Q: What are the two sequences?

A: The target is a MliC family protein from Paracoccaceae, possibly a single domain of it: MKRVAALMASGALASGAWAQEPATVPLDYQCENGARFALALDRQDDLIYGAILGRPVLLEHVISGSGARYAERDAADRGGRYELWMKGDEAMLNWTTGEDSLTLLSGCRIVE

The starting binder is a nanobody, numbered sequentially rather than by an antibody scheme: QVQLVESGGGLVQAGGSLRLSCAASGSISRFLRAGWYRQAPGKQRELVAAITKRGNTDYADSVKGRFTLSRDNAKNTVYLQMNSLKPEDTAVYYCNVWDGRDYWGQGTQVTVSS

Backbone model:
Amino acid sequence: MKRVAALMASGALASGAWAQEPATVPLDYQCENGARFALALDRQDDLIYGAILGRPVLLEHVISGSGARYAERDAADRGGRYELWMKGDEAMLNWTTGEDSLTLLSGCRIVE
Amino acid sequence: QVQLVESGGGLVQAGGSLRLSCAASGSISRFLRAGWYRQAPGKQRELVAAITKRGNTDYADSVKGRFTLSRDNAKNTVYLQMNSLKPEDTAVYYCNVWDGRDYWGQGTQVTVSS
Repeated sequence: MKRVAALMASGALASGAWAQEPATVPLDYQCENGARFALALDRQDDLIYGAILGRPVLLEHVISGSGARYAERDAADRGGRYELWMKGDEAMLNWTTGEDSLTLLSGCRIVE
Repeated sequence: QVQLVESGGGLVQAGGSLRLSCAASGSISRFLRAGWYRQAPGKQRELVAAITKRGNTDYADSVKGRFTLSRDNAKNTVYLQMNSLKPEDTAVYYCNVWDGRDYWGQGTQVTVSS
């Protein structure tokens, strides 16, 4: 007959359960022309992912003078890359080829 | 709420150095971007240097090679080492962090005399 002393870790918790910022933030946009697209911000890795027009995307944070800009990492294999420009509560979706940039959607705002 | 406290500004002769510090209330690792902007009288606020959580950096052309941005997550502090200072660097320097919203410090004055 063996007696097992289970020492419960007291890591109970939670006492510091202040509201943490969510690890994943939904970015569900509706743009001025009525178009909608849904992305997610991974705050742990600082990446935006999802699908745009049925194509999977992974956008990486790049420095901008104001607001924030997230861009696909590698343009060489795709002829261009998506870029999401975010400022305030508004965003703009661009397609960038080399030095040229085409705005695809503008006046985009988070719904809900 | 987020509070940012800048320190390290002051008066320095041209060619001198200063190190600016920005201490954040709470963990600096929560922010996706951190950096420094500056505003000279009569001018718009401009980017000086910034770094993202993944390590992407940029510097204004006018400060490249002279200024170095660094981050100490353990101290929740962002630093700007400013070397070879010029009178044109005179401005109020603002700490900035971004987590989906921009947060700004109150600013610290840097004055470079000739």

Q: Where is the site?

A: It spans target strand residues, including Leu41, Asp46, His61 and Tyr70, and loop residues, including Glu21, Arg43, Asp45 and Ile63. All structures here are computed, and every change in binding reflects a model's assessment of the interface, not a measurement.

Q: What does A34P/T57I do? Binder Ala34 in CDR1 has no steady target contact, and Thr57 in CDR2 grazes target Ile63.

A: Predicted affinity decreases sharply, and the model cannot place the binder reliably. Proline may disrupt the nanobody's backbone, though neither substitution is tested alone.

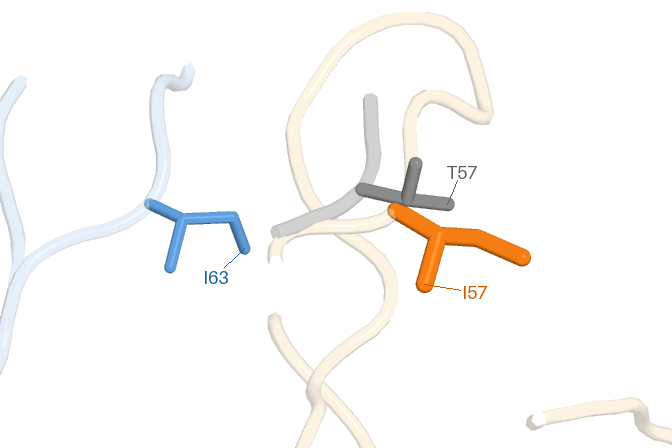
T57I near target Ile63, overlaid on the earlier pose, with the old side chain gray, the new orange and target residues blue. Dashes in these pictures mark polar contacts in a single prediction; the text counts only contacts that most of the models share.

Q: And D58N/D99S? Binder Asp58 rests on target Ile63, while Asp99 in CDR3 lies near target Glu21 and hydrogen-bonds through its backbone to Arg43.

A: This variant comes out far behind in the prediction, with no dependable pose. Two negative charges go at once, and there are no contacts to show which matters.

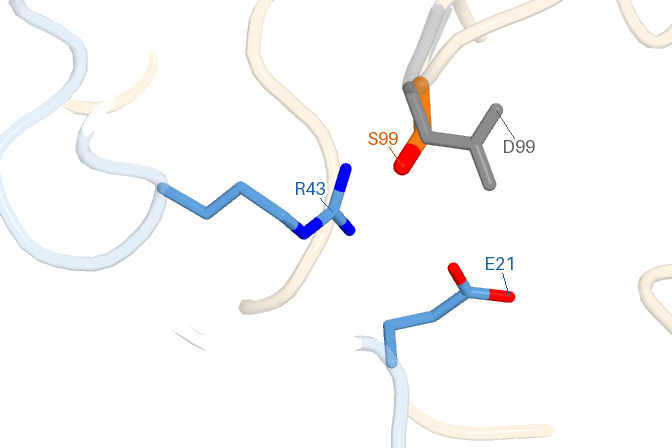
D99S with target Glu21 and Arg43, overlaid on the earlier pose.

Q: In L32F/I51E, binder Leu32 starts against target Leu41, Arg43 and Asp46, and Ile51 just brushes Ile63. How does it fare?

A: It is predicted to bind much worse, and its placement is uncertain. Phenylalanine may crowd the site, or glutamate may destabilize a normally inward-facing position.

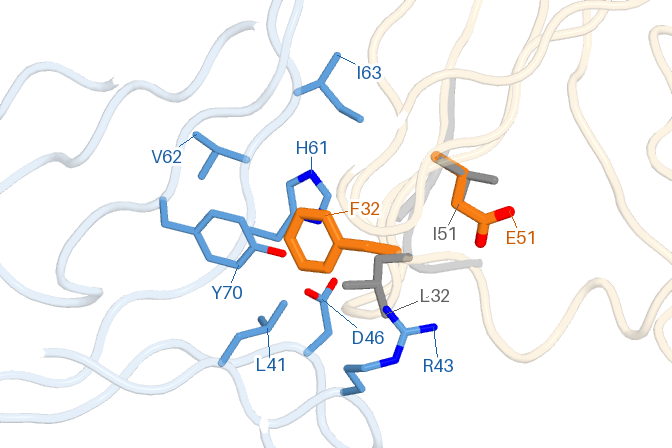
L32F/I51E with target Leu41, Arg43, Asp46 and Ile63, overlaid on the earlier pose.

Q: Binder Ala50 and Asp58 both lie against target Ile63. What about A50P/D58M?

A: Predicted affinity decreases steeply, again without a trustworthy pose. Proline removes a backbone hydrogen-bond donor and could distort the strand, but methionine may contribute too.

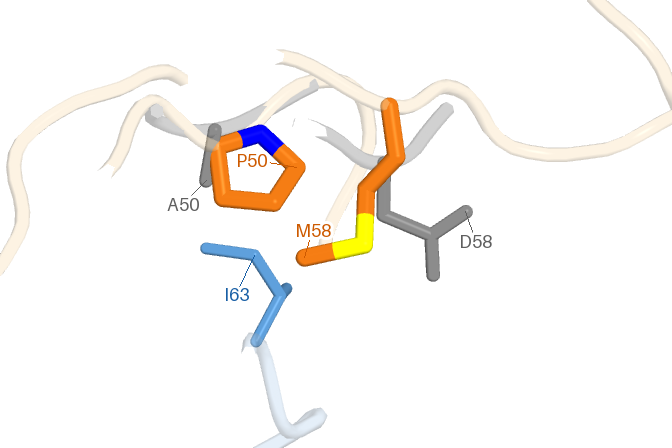
A50P/D58M beside target Ile63, overlaid on the earlier pose.

Q: What happens with T52A/D99E? Binder Thr52 contacts target His61 and Ile63, and Asp99 sits by Glu21 and Arg43.

A: It comes out behind in the prediction. Glu99 forms a salt bridge with target Arg43, but Ala52 keeps only His61. Binder Arg30 also loses its salt bridge to target Glu21, and binder Arg54 its hydrogen bond to the Asp45 backbone. Those losses may outweigh the new pairing.

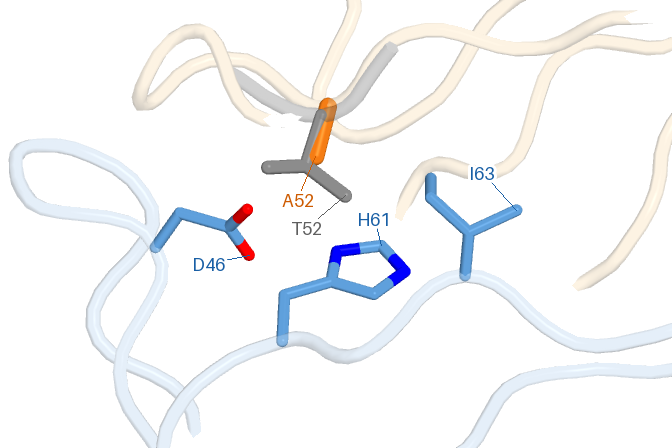
T52A with target Asp46, His61 and Ile63.

Q: A50W/D99Y puts aromatics where binder Ala50 meets target Ile63 and Asp99 meets Arg43. The result?

A: The variant is predicted to bind far worse, and no convincing pose emerges. Either ring might be too bulky.

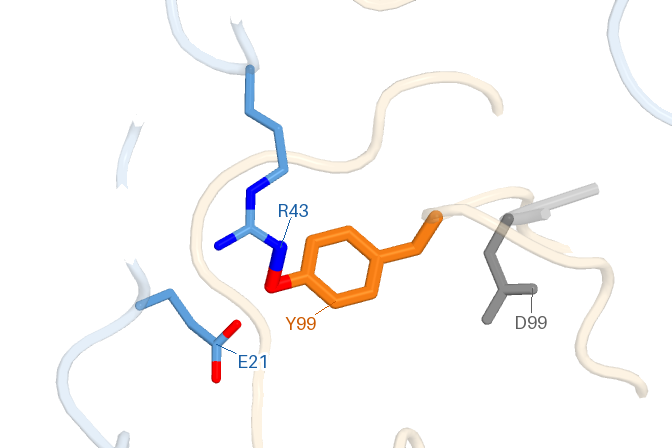
D99Y with target Glu21 and Arg43.

Q: And R33E/G100L? Binder Arg33 lies on target Ile63 and hydrogen-bonds to the Gly67 backbone; binder Gly100 has no lasting contact.

A: Predicted affinity increases, and this becomes the working design. Glu33 hydrogen-bonds to target His61 while retaining Ile63, and Leu100 settles against target Val25 and Leu41. Binder Asp99 gains a salt bridge to target Arg43, while binder Arg30 leaves both Glu21 and the like-charged Arg43. Covering a hydrophobic patch and partnering the histidine could both help; their shares cannot be separated.

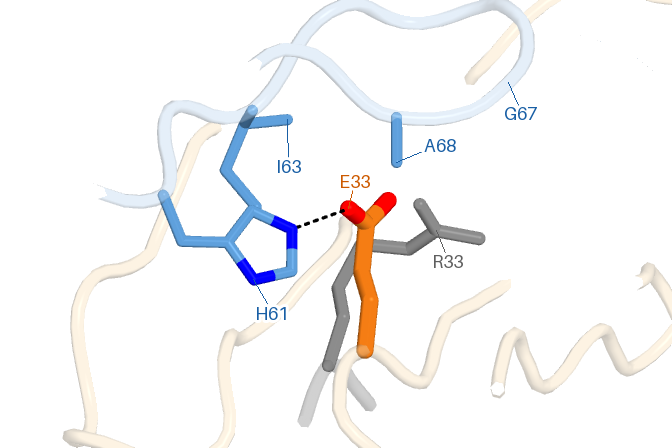
R33E with target His61, Ile63, Gly67 and Ala68.

Q: Binder Arg30 now only skims target Arg43. What does R30S do?

A: Predicted affinity is essentially unchanged, so the working design stays. Serine makes the same marginal contact, suggesting this side chain contributes little.

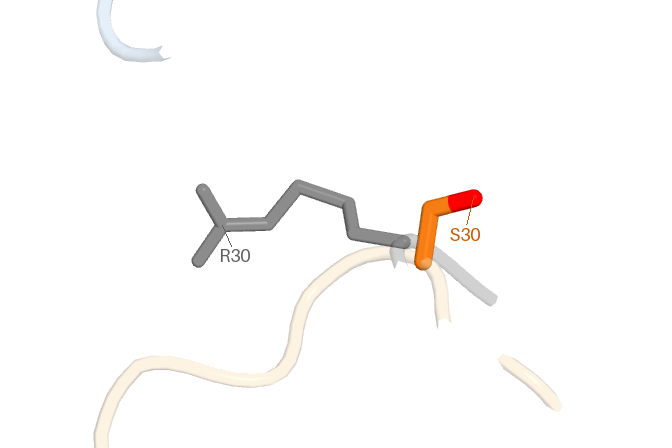
R30S, with no target residue close enough to draw.

Q: What about A50L, where the binder's alanine sits against target Ile63?

A: It is predicted to bind worse. Leu50 loses Ile63 and only grazes target Ser64. Binder Trp98 gives up its packing on target His61, which binder Glu33 picks up. The larger side chain seems to disturb a close fit.

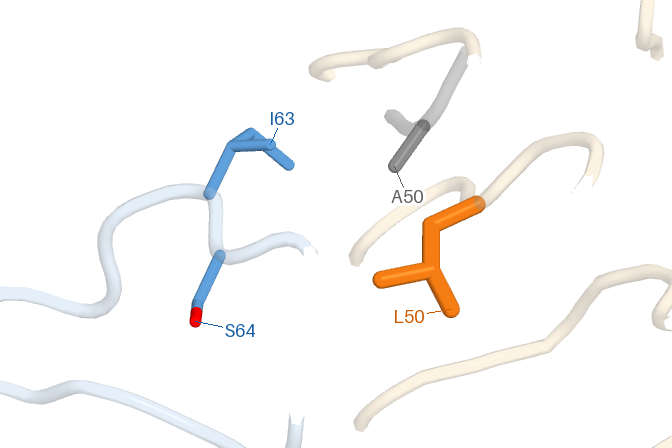
A50L with target Ile63 and Ser64.

Q: D58E lengthens the binder's acid that rests on target Ile63. Does that matter?

A: It comes out level in the prediction and is not kept. Glu58 rests on the same residue, so the extra carbon apparently adds nothing.

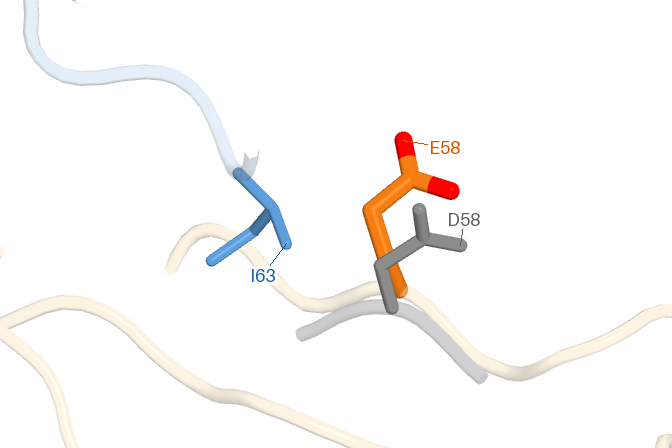
D58E beside target Ile63.

Q: How does L32I/I51Y fare? Binder Leu32 contacts target Leu41 and Asp46, with a backbone hydrogen bond to His61; binder Ile51 grazes Ile63.

A: Predicted affinity decreases greatly. Ile32 keeps only glancing contacts, Tyr51 remains marginal, and Glu33 again replaces Trp98 in packing against target His61. Isoleucine branches closer to the backbone than leucine and may fit poorly, though tyrosine could share the blame.

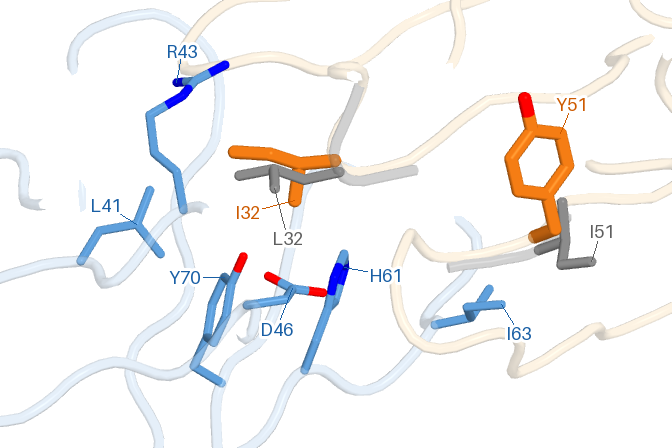
L32I/I51Y with target Leu41, Arg43, Asp46, His61, Ile63 and Tyr70.

Q: And A50S, adding a hydroxyl where binder Ala50 meets target Ile63?

A: This one comes out behind in the prediction. Ser50 still touches Ile63, and binder Arg30 moves near the like-charged target Arg43. Taken with the leucine variant, this suggests the position needs to be both small and nonpolar.

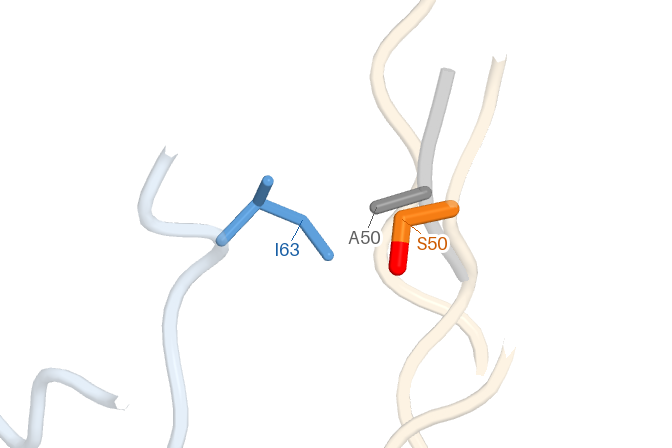
A50S beside target Ile63.

Q: What about L32I/R54K? Binder Leu32 meets target Leu41, Asp46 and His61; binder Arg54 lies along Asp45 and Asp46, hydrogen-bonding to the Asp45 backbone.

A: It is predicted to bind much worse. Ile32 contacts target Leu41 and Tyr70 but loses the His61 bond, and Lys54 keeps only its backbone partner. Binder Trp98 leaves target His61 and Tyr70 for Gly67, binder Lys53 leaves Asp46, and binder Glu33 bonds to the Ser64 and Gly65 backbones. Either substitution could drive this apparently costly rearrangement.

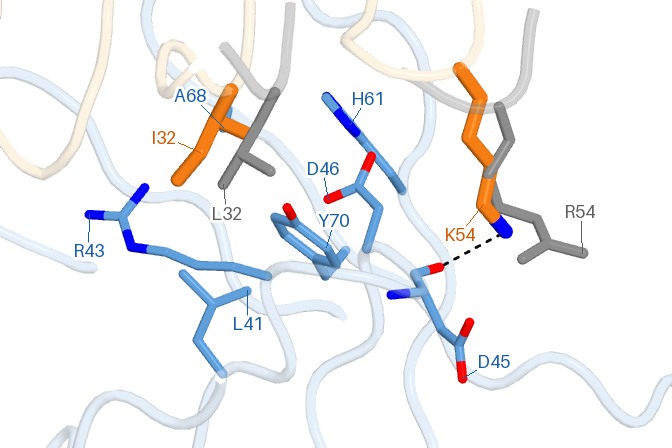
L32I/R54K with target Leu41, Asp45, Asp46, His61 and Tyr70.

Q: D58G removes the binder side chain at position 58, which lies on target Ile63. What follows?

A: Predicted affinity increases, making this the working design. Gly58 hardly reaches Ile63, and binder Arg30 regains its salt bridge to target Glu21. Removing an acid from beside a hydrophobic residue, or freeing the backbone, may help, but the contacts do not settle why.

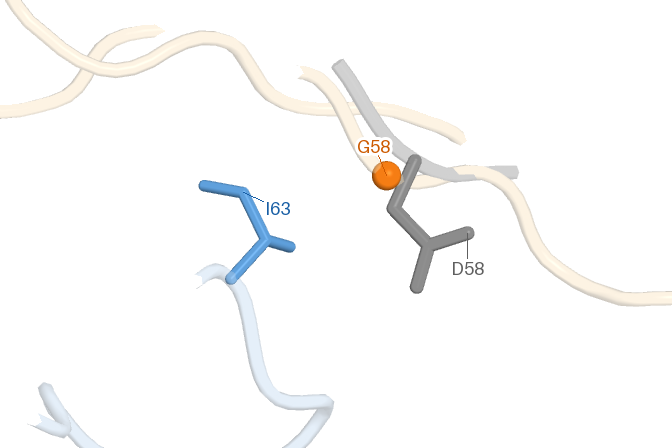
D58G beside target Ile63.

Q: With binder Arg30 paired to target Glu21, what does R30H do?

A: The variant is predicted to bind about as well and is not adopted. The pose shifts, His30 only brushes target Arg43, and binder Lys53 gains a hydrogen bond to the target's Gln44 backbone. The salt bridge therefore looks dispensable.

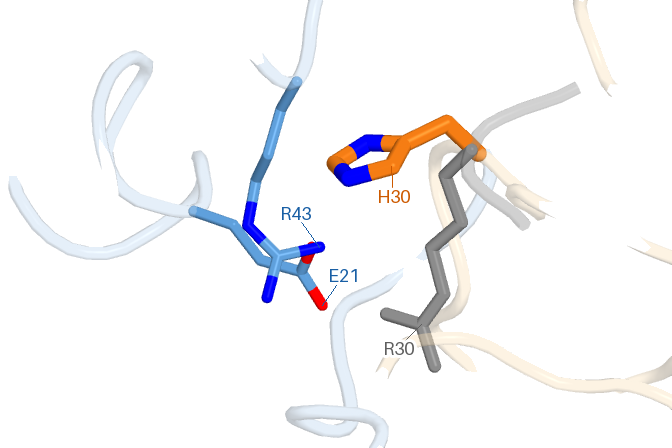
R30H with target Glu21 and Arg43, the old binder overlaid on the new pose.

Q: And L32E, where the binder's leucine contacts target Leu41 and Asp46 and its backbone bonds to His61?

A: It comes out far behind in the prediction. Glu32 keeps those contacts and gains a salt bridge to target Arg43, but sits close to the negative Asp46. Binder Asn56 loses its bond to the His61 backbone, and binder Trp98 loses His61 and Tyr70. An acid between a hydrophobic residue and another acid probably costs more than the bridge repays.

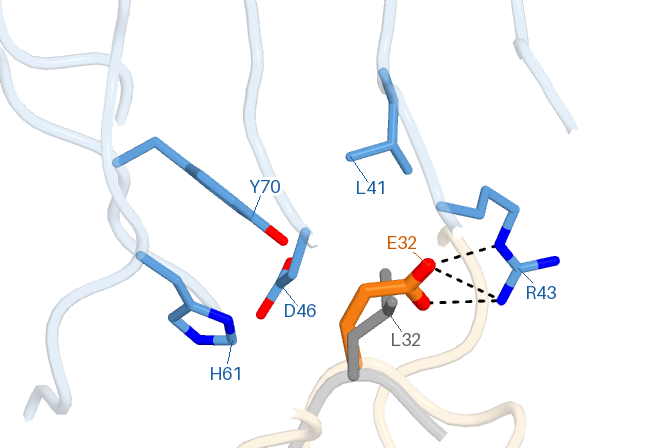
L32E with target Leu41, Arg43, Asp46, His61 and Tyr70.

Q: L32I/T52S changes that same leucine along with binder Thr52, which rests on target His61 and Ile63. How does it do?

A: Predicted affinity decreases sharply, leaving no reliable pose. All the Ile32 variants fare badly, which casts suspicion on isoleucine, although it never appears alone.

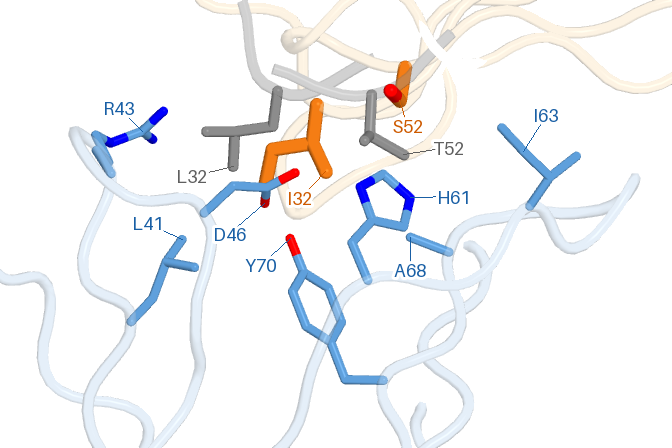
L32I/T52S with target Leu41, Asp46, His61 and Ile63.

Q: What about G58F/L100Y? Binder Gly58 skims target Ile63, and Leu100 covers Val25 and Leu41.

A: It is predicted to bind far worse, and the model finds no secure placement. One or both rings may exceed the available room.

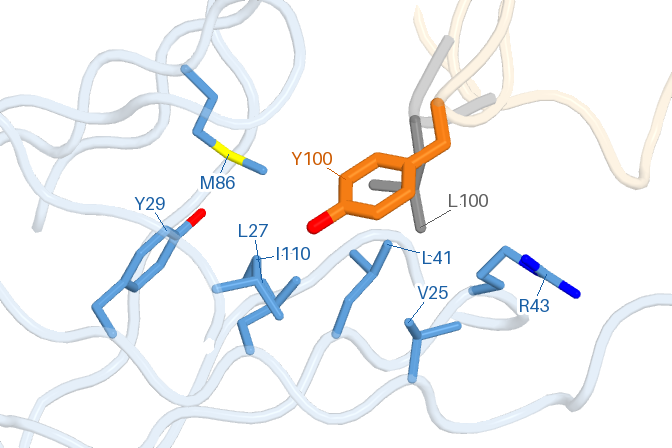
L100Y with target Val25, Leu27, Tyr29, Leu41 and Met86.

Q: And T52Q, a longer polar side chain where binder Thr52 meets target His61 and Ile63?

A: It comes out about even in the prediction, and threonine stays. Gln52 keeps both contacts, adds target Val62, and hydrogen-bonds to His61 and the Val62 backbone; binder Lys53 gains contact with Gln44. However, binder Leu32 loses its His61 bond, and binder Glu33 and Ala50 leave Ile63. Gains and losses seem to cancel.

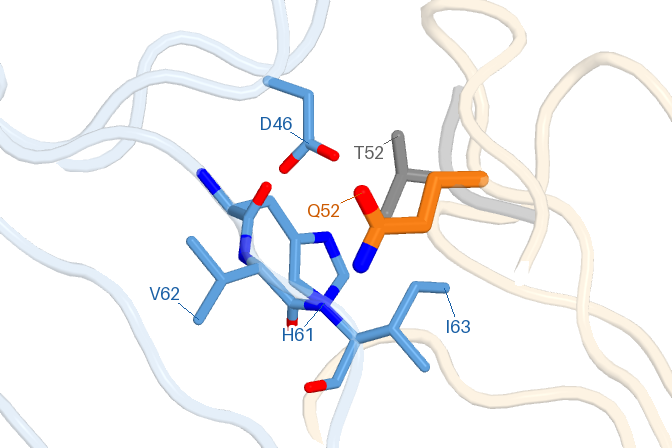
T52Q with target Asp46, His61, Val62 and Ile63.

Q: Which design is best overall?

A: The one carrying R33E/D58G/G100L, which has a confidently modelled interface and is predicted to bind far better than the start: QVQLVESGGGLVQAGGSLRLSCAASGSISRFLEAGWYRQAPGKQRELVAAITKRGNTGYADSVKGRFTLSRDNAKNTVYLQMNSLKPEDTAVYYCNVWDLRDYWGQGTQVTVSS

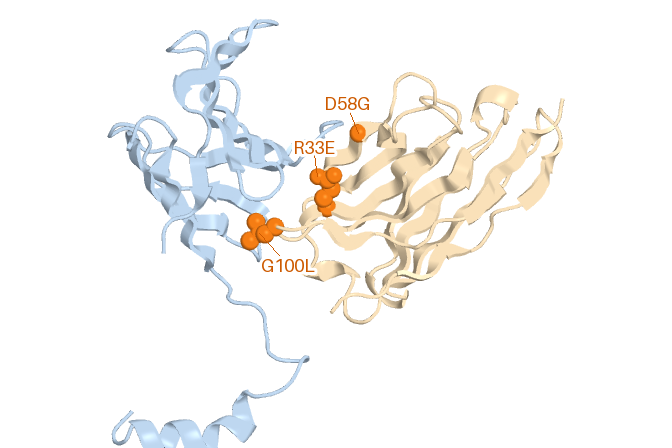
The final complex, with the target pale blue, the binder pale orange and side chains that differ from the start as orange spheres.

Q: What does this target want from a binder?

A: The predictions favor nonpolar cover for its hydrophobic surface: binder Leu32 on target Leu41, Leu100 on Val25 and Leu41, and Trp98 across His61, Ala68, Tyr70 and Met86. Trp98 is never substituted, but several variants predicted to bind worse loosen its contacts. Beside target Ile63, they favor alanine at binder position 50 and glycine at 58, with threonine or glutamine at 52.

Polar partners complete the modelled interface. Target His61 hydrogen-bonds with binder Glu33, Asn56 and the Leu32 backbone. Binder Asp99 pairs with target Arg43, and binder Lys53 and Arg54 bond to the backbone of the target loop at Arg43 and Asp45. Binder position 30 tolerates arginine, serine or histidine.

The predictions argue against an acid at binder position 32 and added bulk or polarity at 50. From paired substitutions only, they also discourage isoleucine at 32, prolines at 34 and 50, and new aromatic rings at the positions tried. An extra salt bridge or hydrogen bond brings no predicted gain in the variants where the surrounding packing gives way.